The site on this Tubby C 2 family protein from Eubacteriales poses a mixed chemical problem: nonpolar side chains lie among acidic and basic ones, so a binder that covers the former must also accommodate the charges. All structures and binding effects described here are computed rather than measured, and may be mistaken.

Target sequence: MKYLIKAGKLYQIDNGRPGIKLACLKTPYYPIKKAILSPDGRIKLYADIKSCQGGEVSGERIYVLSDPLNQTVLSGIPIYSDNLSLLSGMSVNQIRLTMEHRLFDLFMRSTREYCIMDENSWVAVRLVHCTEGGWSVEADPVFSPFILMGLFIFCRYLDKENEFITD

Starting minibinder, 76 residues: DALRLIHLASKAFEKFRKGEISISELKDDLRFDGFTSKKSVRKFLKKQPKGKAALKEFDEIVKEHPGVDWDNLLKD

Predicted starting complex, target first:
């Protein structure tokens, strides 16, 4: 299925044309936490970056997508490169994703292209940042629009973390 | 977190001025960070002790692109 994320809204693409709006991103004043809303304005999911530390071990970051009852729907652990100082380029380019019973891997192929692969190494979701603005998304039907918006947010988190680290 | 956001904004402005990203891509990035307008970007950067250089760079970008509606970044 094909989608477009533009101006904080997710649209279904039907027969090559933009269709109905299926989800919205709420981005209050420069915070990490984001809200994902249905078209009628109900909050469906929150996306956030949390610390894995339980007070005893310092600071791993985990990307979390949760429902309004604070139950985790999707989580992602960014995977750091062992060679992040040897070459120019991205030092964190992978997220290990967990959704209920399944594992996926999100890969940053470039600053404009992300792929989510299932456990058989099939591409389940592809996101591309268009130079004219917006993100084109192609995904297996099992992924809801709200999950896809969450995956988009995780791509943005990863990109920004990589930008901060490599500078 | 404010220092992180200043750093990321500066990098986005630099990429834009180098031609590595388009004006549409810059707007997407500012929008994602929660900025709704030129006013909101300027308000954030003016508030920050280390925001001066980024603010100067942003103001130059706005001046160089008068055809862009900087008063409403939510509008495409």

Initially, the binder's first helix runs along target Lys160, Glu163, Phe164 and Asp167, while its second extends from target Arg112 and His129 to Leu25 and Lys34. Each step applies one or more swaps to the template, the best design so far.

Step 1 combines E25R and F32R in the second helix, and predicted binding is severely impaired. In the template, binder Glu25 forms a salt bridge with target Arg112, and binder Phe32 nestles among target Leu25, Lys34, Phe152, Ile153, Arg156 and Lys160. The variant cannot be placed reliably. Both arginines would meet positive charge, so either could be responsible.

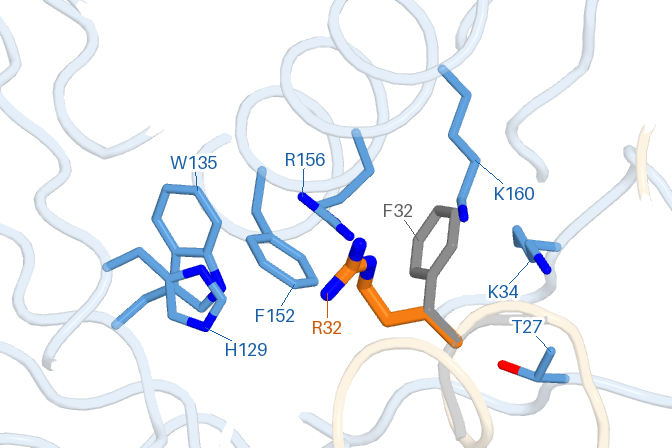
F32R overlaid on the earlier pose near target Lys34, Phe152, Arg156 and Lys160, with the old side chain gray, the new one orange and target residues blue. Throughout, dashed lines are the polar contacts of just the one model drawn; a bond that most other predictions lack is treated as absent in the text.

Step 2 makes L8D in the first helix, and modelling suggests that the binder gains affinity. Leucine only rests against target Lys160, whereas aspartate keeps that contact and adds a salt bridge, a plausible source of the gain. Binder Arg4 also pairs with target Glu161, although hydrogen bonds to the backbone of target Thr131 and Glu132 disappear. This variant becomes the template.

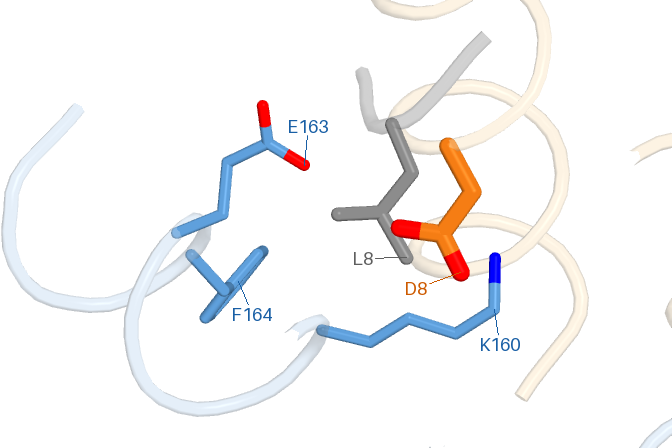
L8D with target Lys160, Glu163 and Phe164.

After H7F, D29R and R31I in step 3, the binder is predicted to hold the target more tightly than the template does. The pose shifts. Binder His7 lay against target Phe164 and Asp167, while Phe7 reaches a largely nonpolar patch including Pro31, Ile32, Ile49 and Tyr157. Charge reversal at binder position 29 trades salt bridges with target Arg156 and Lys160 for ones with Asp159 and Glu163, though Arg156 stays close. Binder Ile31 maintains the contact with target Ala7. All three swaps are carried forward, their separate contributions unresolved.

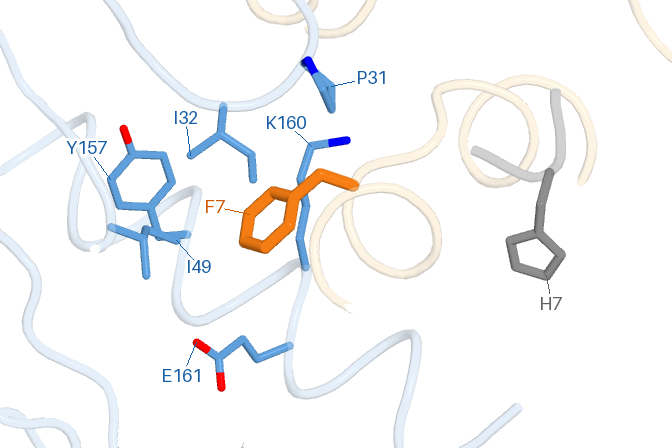
H7F, with the old binder overlaid on the new pose, near target Pro31, Ile32, Ile49 and Tyr157.

With I31V in step 4, the modelled binder appears to bind less tightly. Both side chains reach from the second helix to target Ala7, but valine is one carbon smaller and may cover it less well. A new contact between binder Leu5 and target Phe164 does not compensate, and Ile31 stays.

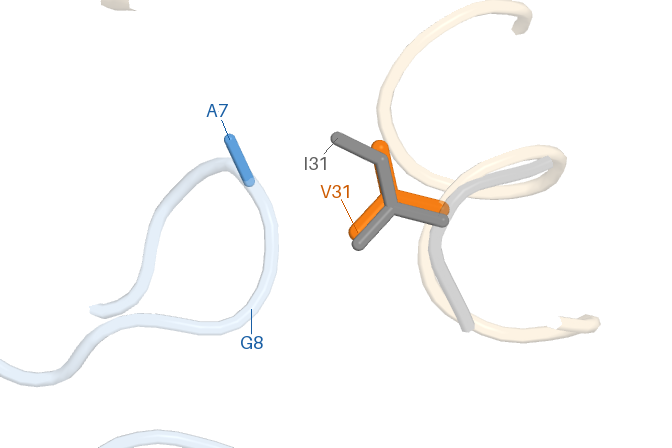
I31V beside target Ala7 and Gly8.

For the R4L, F7V and F32D variant of step 5, predicted binding deteriorates sharply. Binder Arg4 only grazes the target in the template, but Phe7 and Phe32 both pack extensively. No dependable pose emerges after the swaps. Shrinking one aromatic side chain and putting a carboxylate in place of the other, beside target Leu25 and Ile153, probably sacrifices nonpolar burial. None of the swaps is kept.

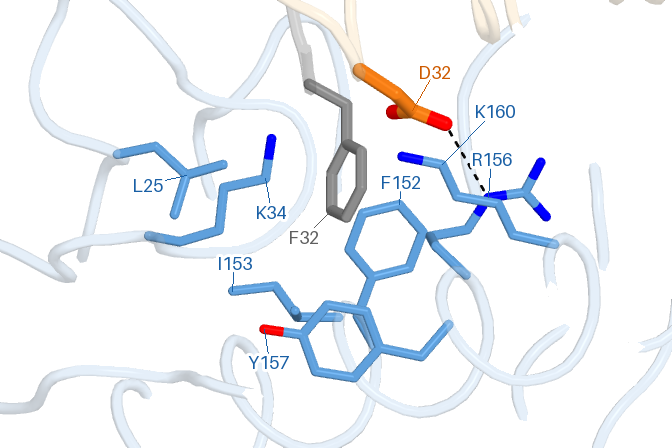
F32D with target Leu25, Lys34, Ile153, Arg156 and Tyr157.

Step 6 introduces K11R, D28F and I31R, and computed target engagement falls far below the template's. Beforehand, binder Lys11 pairs with target Asp167, binder Asp28 hydrogen-bonds to the backbone of target Ala7, and binder Ile31 leans on that alanine. The variant's placement is uncertain. Phenylalanine cannot make the hydrogen bond and may crowd this loop, but its effect cannot be separated from those of the arginines.

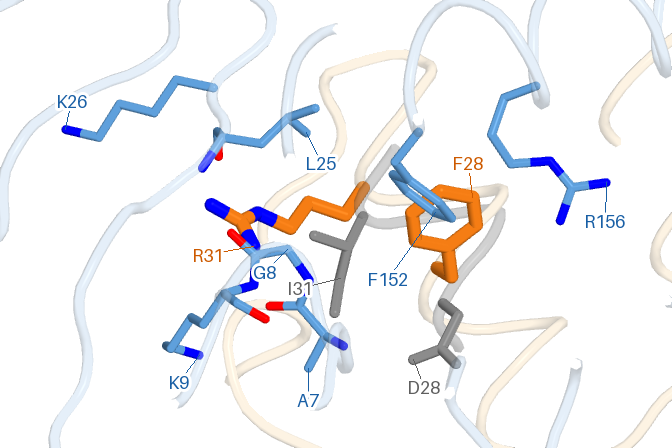
D28F and I31R overlaid on the earlier pose near target Ala7, Gly8, Lys9 and Leu25.

Step 7 tests K15P, E25Q and L74F, and binding is greatly impaired in the prediction. In a shifted pose, binder Pro15 still touches target Glu163 but loses the salt bridge, and proline may distort the first helix. Binder Gln25 gives up the salt bridge to target Arg112 and hydrogen-bonds to the backbone of Thr111. Binder position 74 loses its backbone hydrogen bond to target Lys9. Any of these losses could matter, and the template stands.

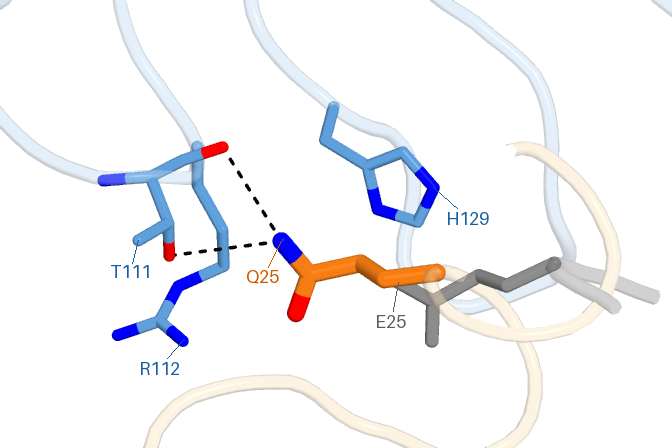
E25Q with target Thr111, Arg112 and His129.

Upon R29K in step 8, modelling suggests that the binder retains its affinity. Lysine reproduces arginine's salt bridges with target Asp159 and Glu163 and likewise sits near Arg156. The shared positive charge therefore seems to matter more than the shape of the group carrying it. The template keeps Arg29.

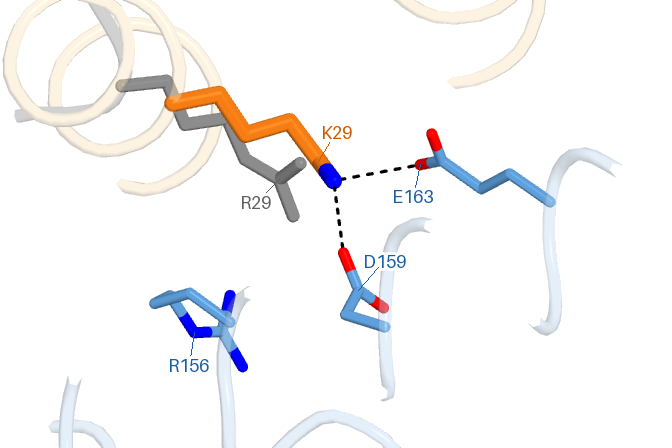
R29K with target Arg156, Asp159 and Glu163.

After L3D in step 9, the binder is expected to hold on about as tightly as the template. Near the start of the first helix, Leu3 lies against target Arg61, whereas Asp3 touches target Pro31 and forms no salt bridge. The leucine contact appears dispensable, but the swap is not adopted.

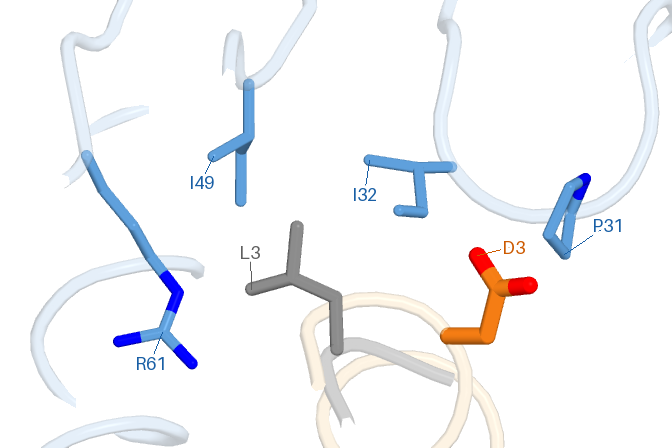
L3D with target Pro31, Ile32, Ile49 and Arg61.

With K15Y and D76Y in step 10, the binder appears in the model to bind far less tightly. Binder Tyr15 stays against target Glu163 without lysine's charge pairing. At the binder's C-terminus, Tyr76 settles on target Leu4, Lys6 and Tyr11, where aspartate made only glancing contact with the target. The lost salt bridge may outweigh the added packing, although neither swap is tested alone.

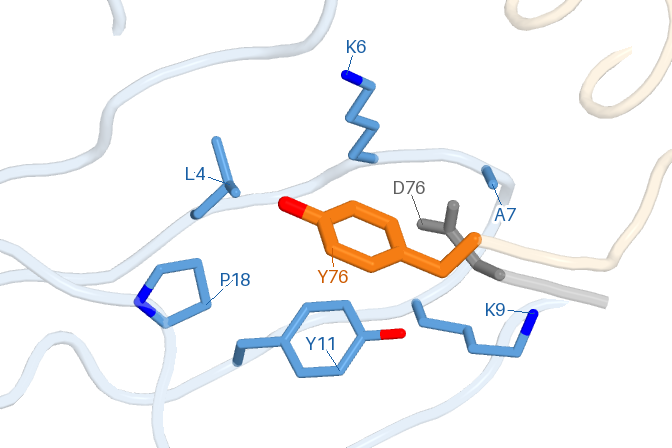
D76Y with target Leu4, Lys6, Lys9 and Tyr11.

For step 11, comprising F7K, R29H and D33Y, computed binding deteriorates markedly. The swaps remove the binder's Phe7 ring from its nonpolar patch, the Arg29 charge from target Asp159 and Glu163, and the Asp33 salt bridge to target Lys160. With no trustworthy pose for the variant, combined loss of packing and charge pairing is only a likely explanation.

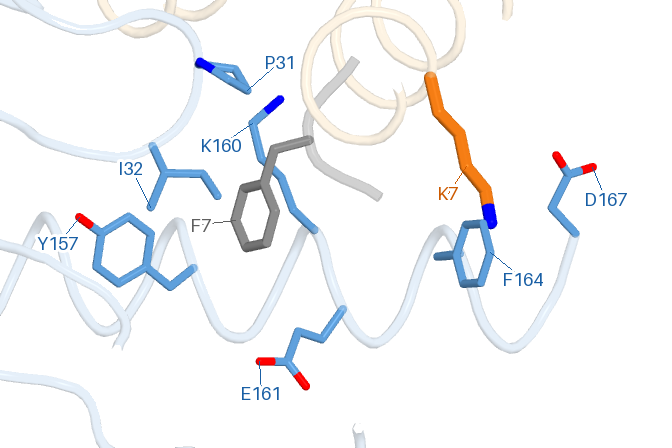
F7K overlaid on the earlier pose near target Pro31, Ile32, Tyr157 and Lys160.

In step 12, the predicted effect of I6L, D8L and E25Q is a large reduction in target engagement. The pose moves, and binder position 6 loses its contacts with target Glu161 and Phe164. Binder Leu8 packs against target Lys160, Glu163 and Phe164, more extensively than Asp8 does in this template. Binder Gln25 still touches target His129 but loses the hydrogen bond to it and the salt bridge to Arg112. That recurring loss casts suspicion on E25Q without isolating it.

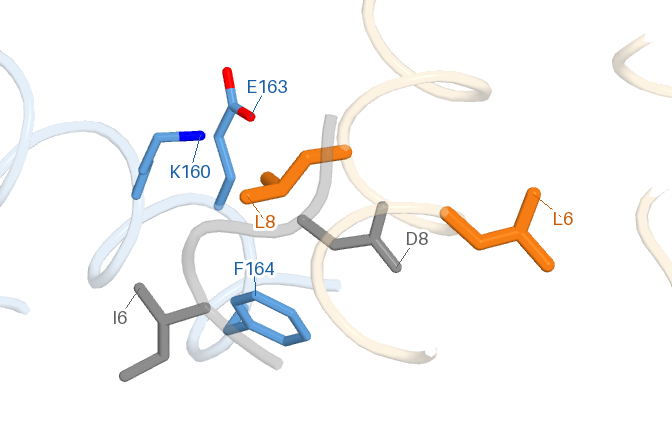
D8L and I6L, with the old binder overlaid on the new pose, near target Lys160, Glu163 and Phe164.

Step 13 makes L3E, and predicted binding is improved. Leucine's contact with target Arg61 goes, and Glu3 finds no lasting partner. The pose shifts, however: binder Phe7 leaves target Pro31 and gains Glu163 and Phe164, while binder Arg4 hydrogen-bonds to the backbone of target Lys160. Since aspartate here made little difference, negative charge alone is an insufficient explanation, and the benefit may come from the repositioning. Glu3 enters the template.

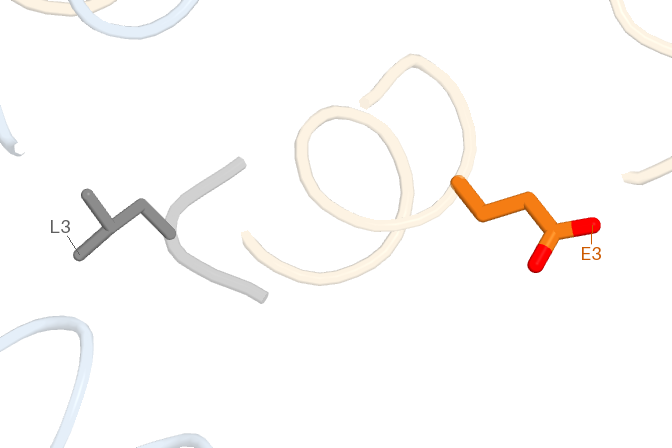
L3E, with the old binder overlaid on the new pose and no target residue close enough to draw.

Step 14 pairs I6V in the first helix with R42Q in the third, and modelling indicates a gain in affinity. Neither position touches the target consistently before or after, so the contacts do not explain the result. Both swaps are carried forward.

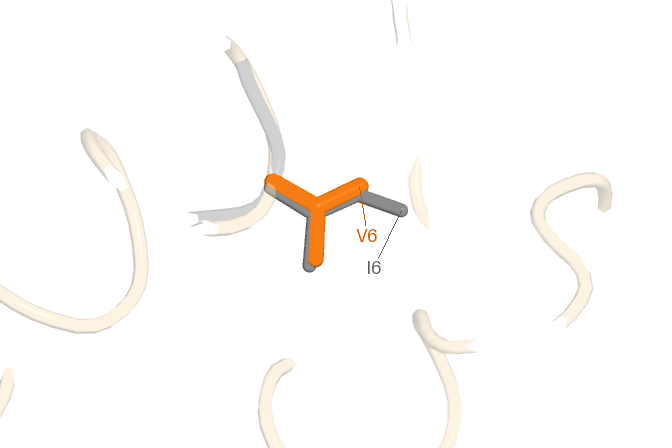
I6V, with no target residue close enough to draw.

After R4E in step 15, the binder is predicted to hold the target more loosely. Although near the like charge of target Arg61, binder Arg4 pairs with target Glu161, hydrogen-bonds to the Lys160 backbone and lies against Phe164. Glutamate merely brushes target Ile32. Those interactions apparently outweigh any repulsion, and Arg4 is retained.

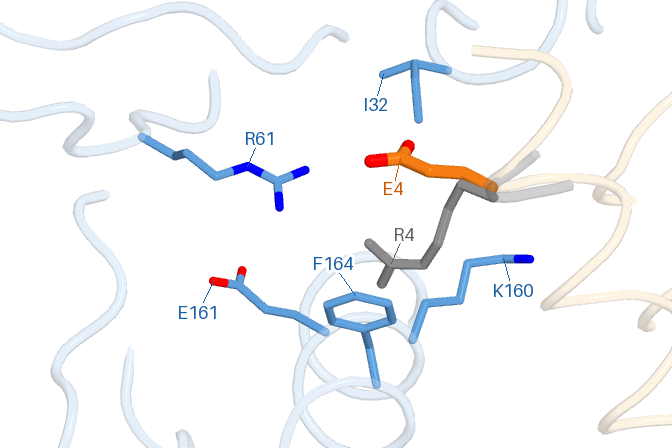
R4E with target Ile32, Arg61, Lys160, Glu161 and Phe164.

With E20W and F32M in step 16, the modelled binder appears to bind much less tightly. Binder loop position 20 keeps its hydrogen bond to target Arg112, which is made through the backbone. Binder Met32 still reaches target Leu25 and Lys34, but loses the ring's contacts with Ile153, Arg156, Tyr157 and Lys160, along with a backbone hydrogen bond to Thr27. Poorer filling of this pocket is the likelier cause, though the tryptophan may contribute.

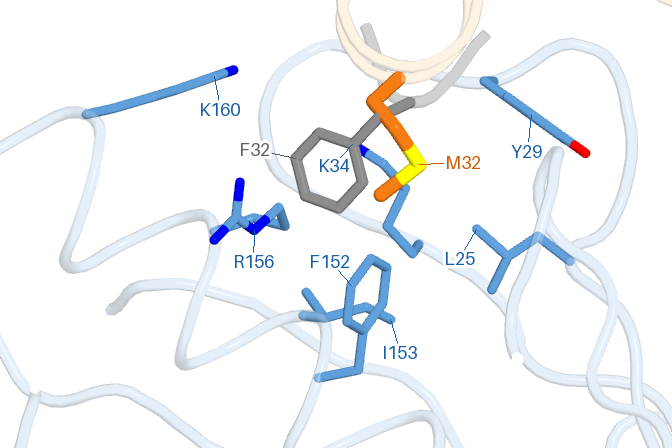
F32M with target Leu25, Lys34, Phe152, Ile153 and Arg156.

The best design overall is that of step 14, which carries L3E, I6V, H7F, L8D, D29R, R31I and R42Q. It is predicted to bind far better than the starting design, with a confidently modelled interface.

Final sequence: DAERLVFDASKAFEKFRKGEISISELKDRLIFDGFTSKKSVQKFLKKQPKGKAALKEFDEIVKEHPGVDWDNLLKD

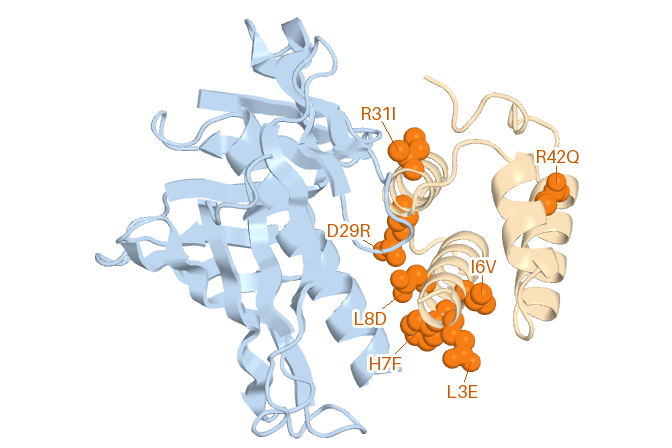
The final complex, with the target pale blue, the binder pale orange and side chains that differ from the start as orange spheres.

The predictions favor a binder with nonpolar anchors surrounded by matched charges. Binder Phe32 fills the pocket around target Leu25, Lys34, Ile153 and Tyr157, and binder Phe7 lies against target Glu163, Phe164 and Asp167. At binder position 31, isoleucine suits target Ala7 better than valine does.

Among the charges, single swaps support binder Asp8 opposite target Lys160 and binder Arg4 opposite target Glu161, and allow either arginine or lysine at position 29 near target Glu163. The favored design also directs acidic Glu25 and Asp33 toward target Arg112 and Lys160, and basic Lys11 and Lys15 toward target Asp167 and Glu163. Evidence for these four, as for both phenylalanines, comes from combined swaps. Binder Glu3, and Val6 together with Gln42, are favored despite lacking steady contacts.

The predictions disfavor variants that replace the aromatic anchors, shorten Ile31 or reverse the charge of Arg4, as well as those that give up the salt bridges at binder positions 15 and 25, even when they add packing elsewhere.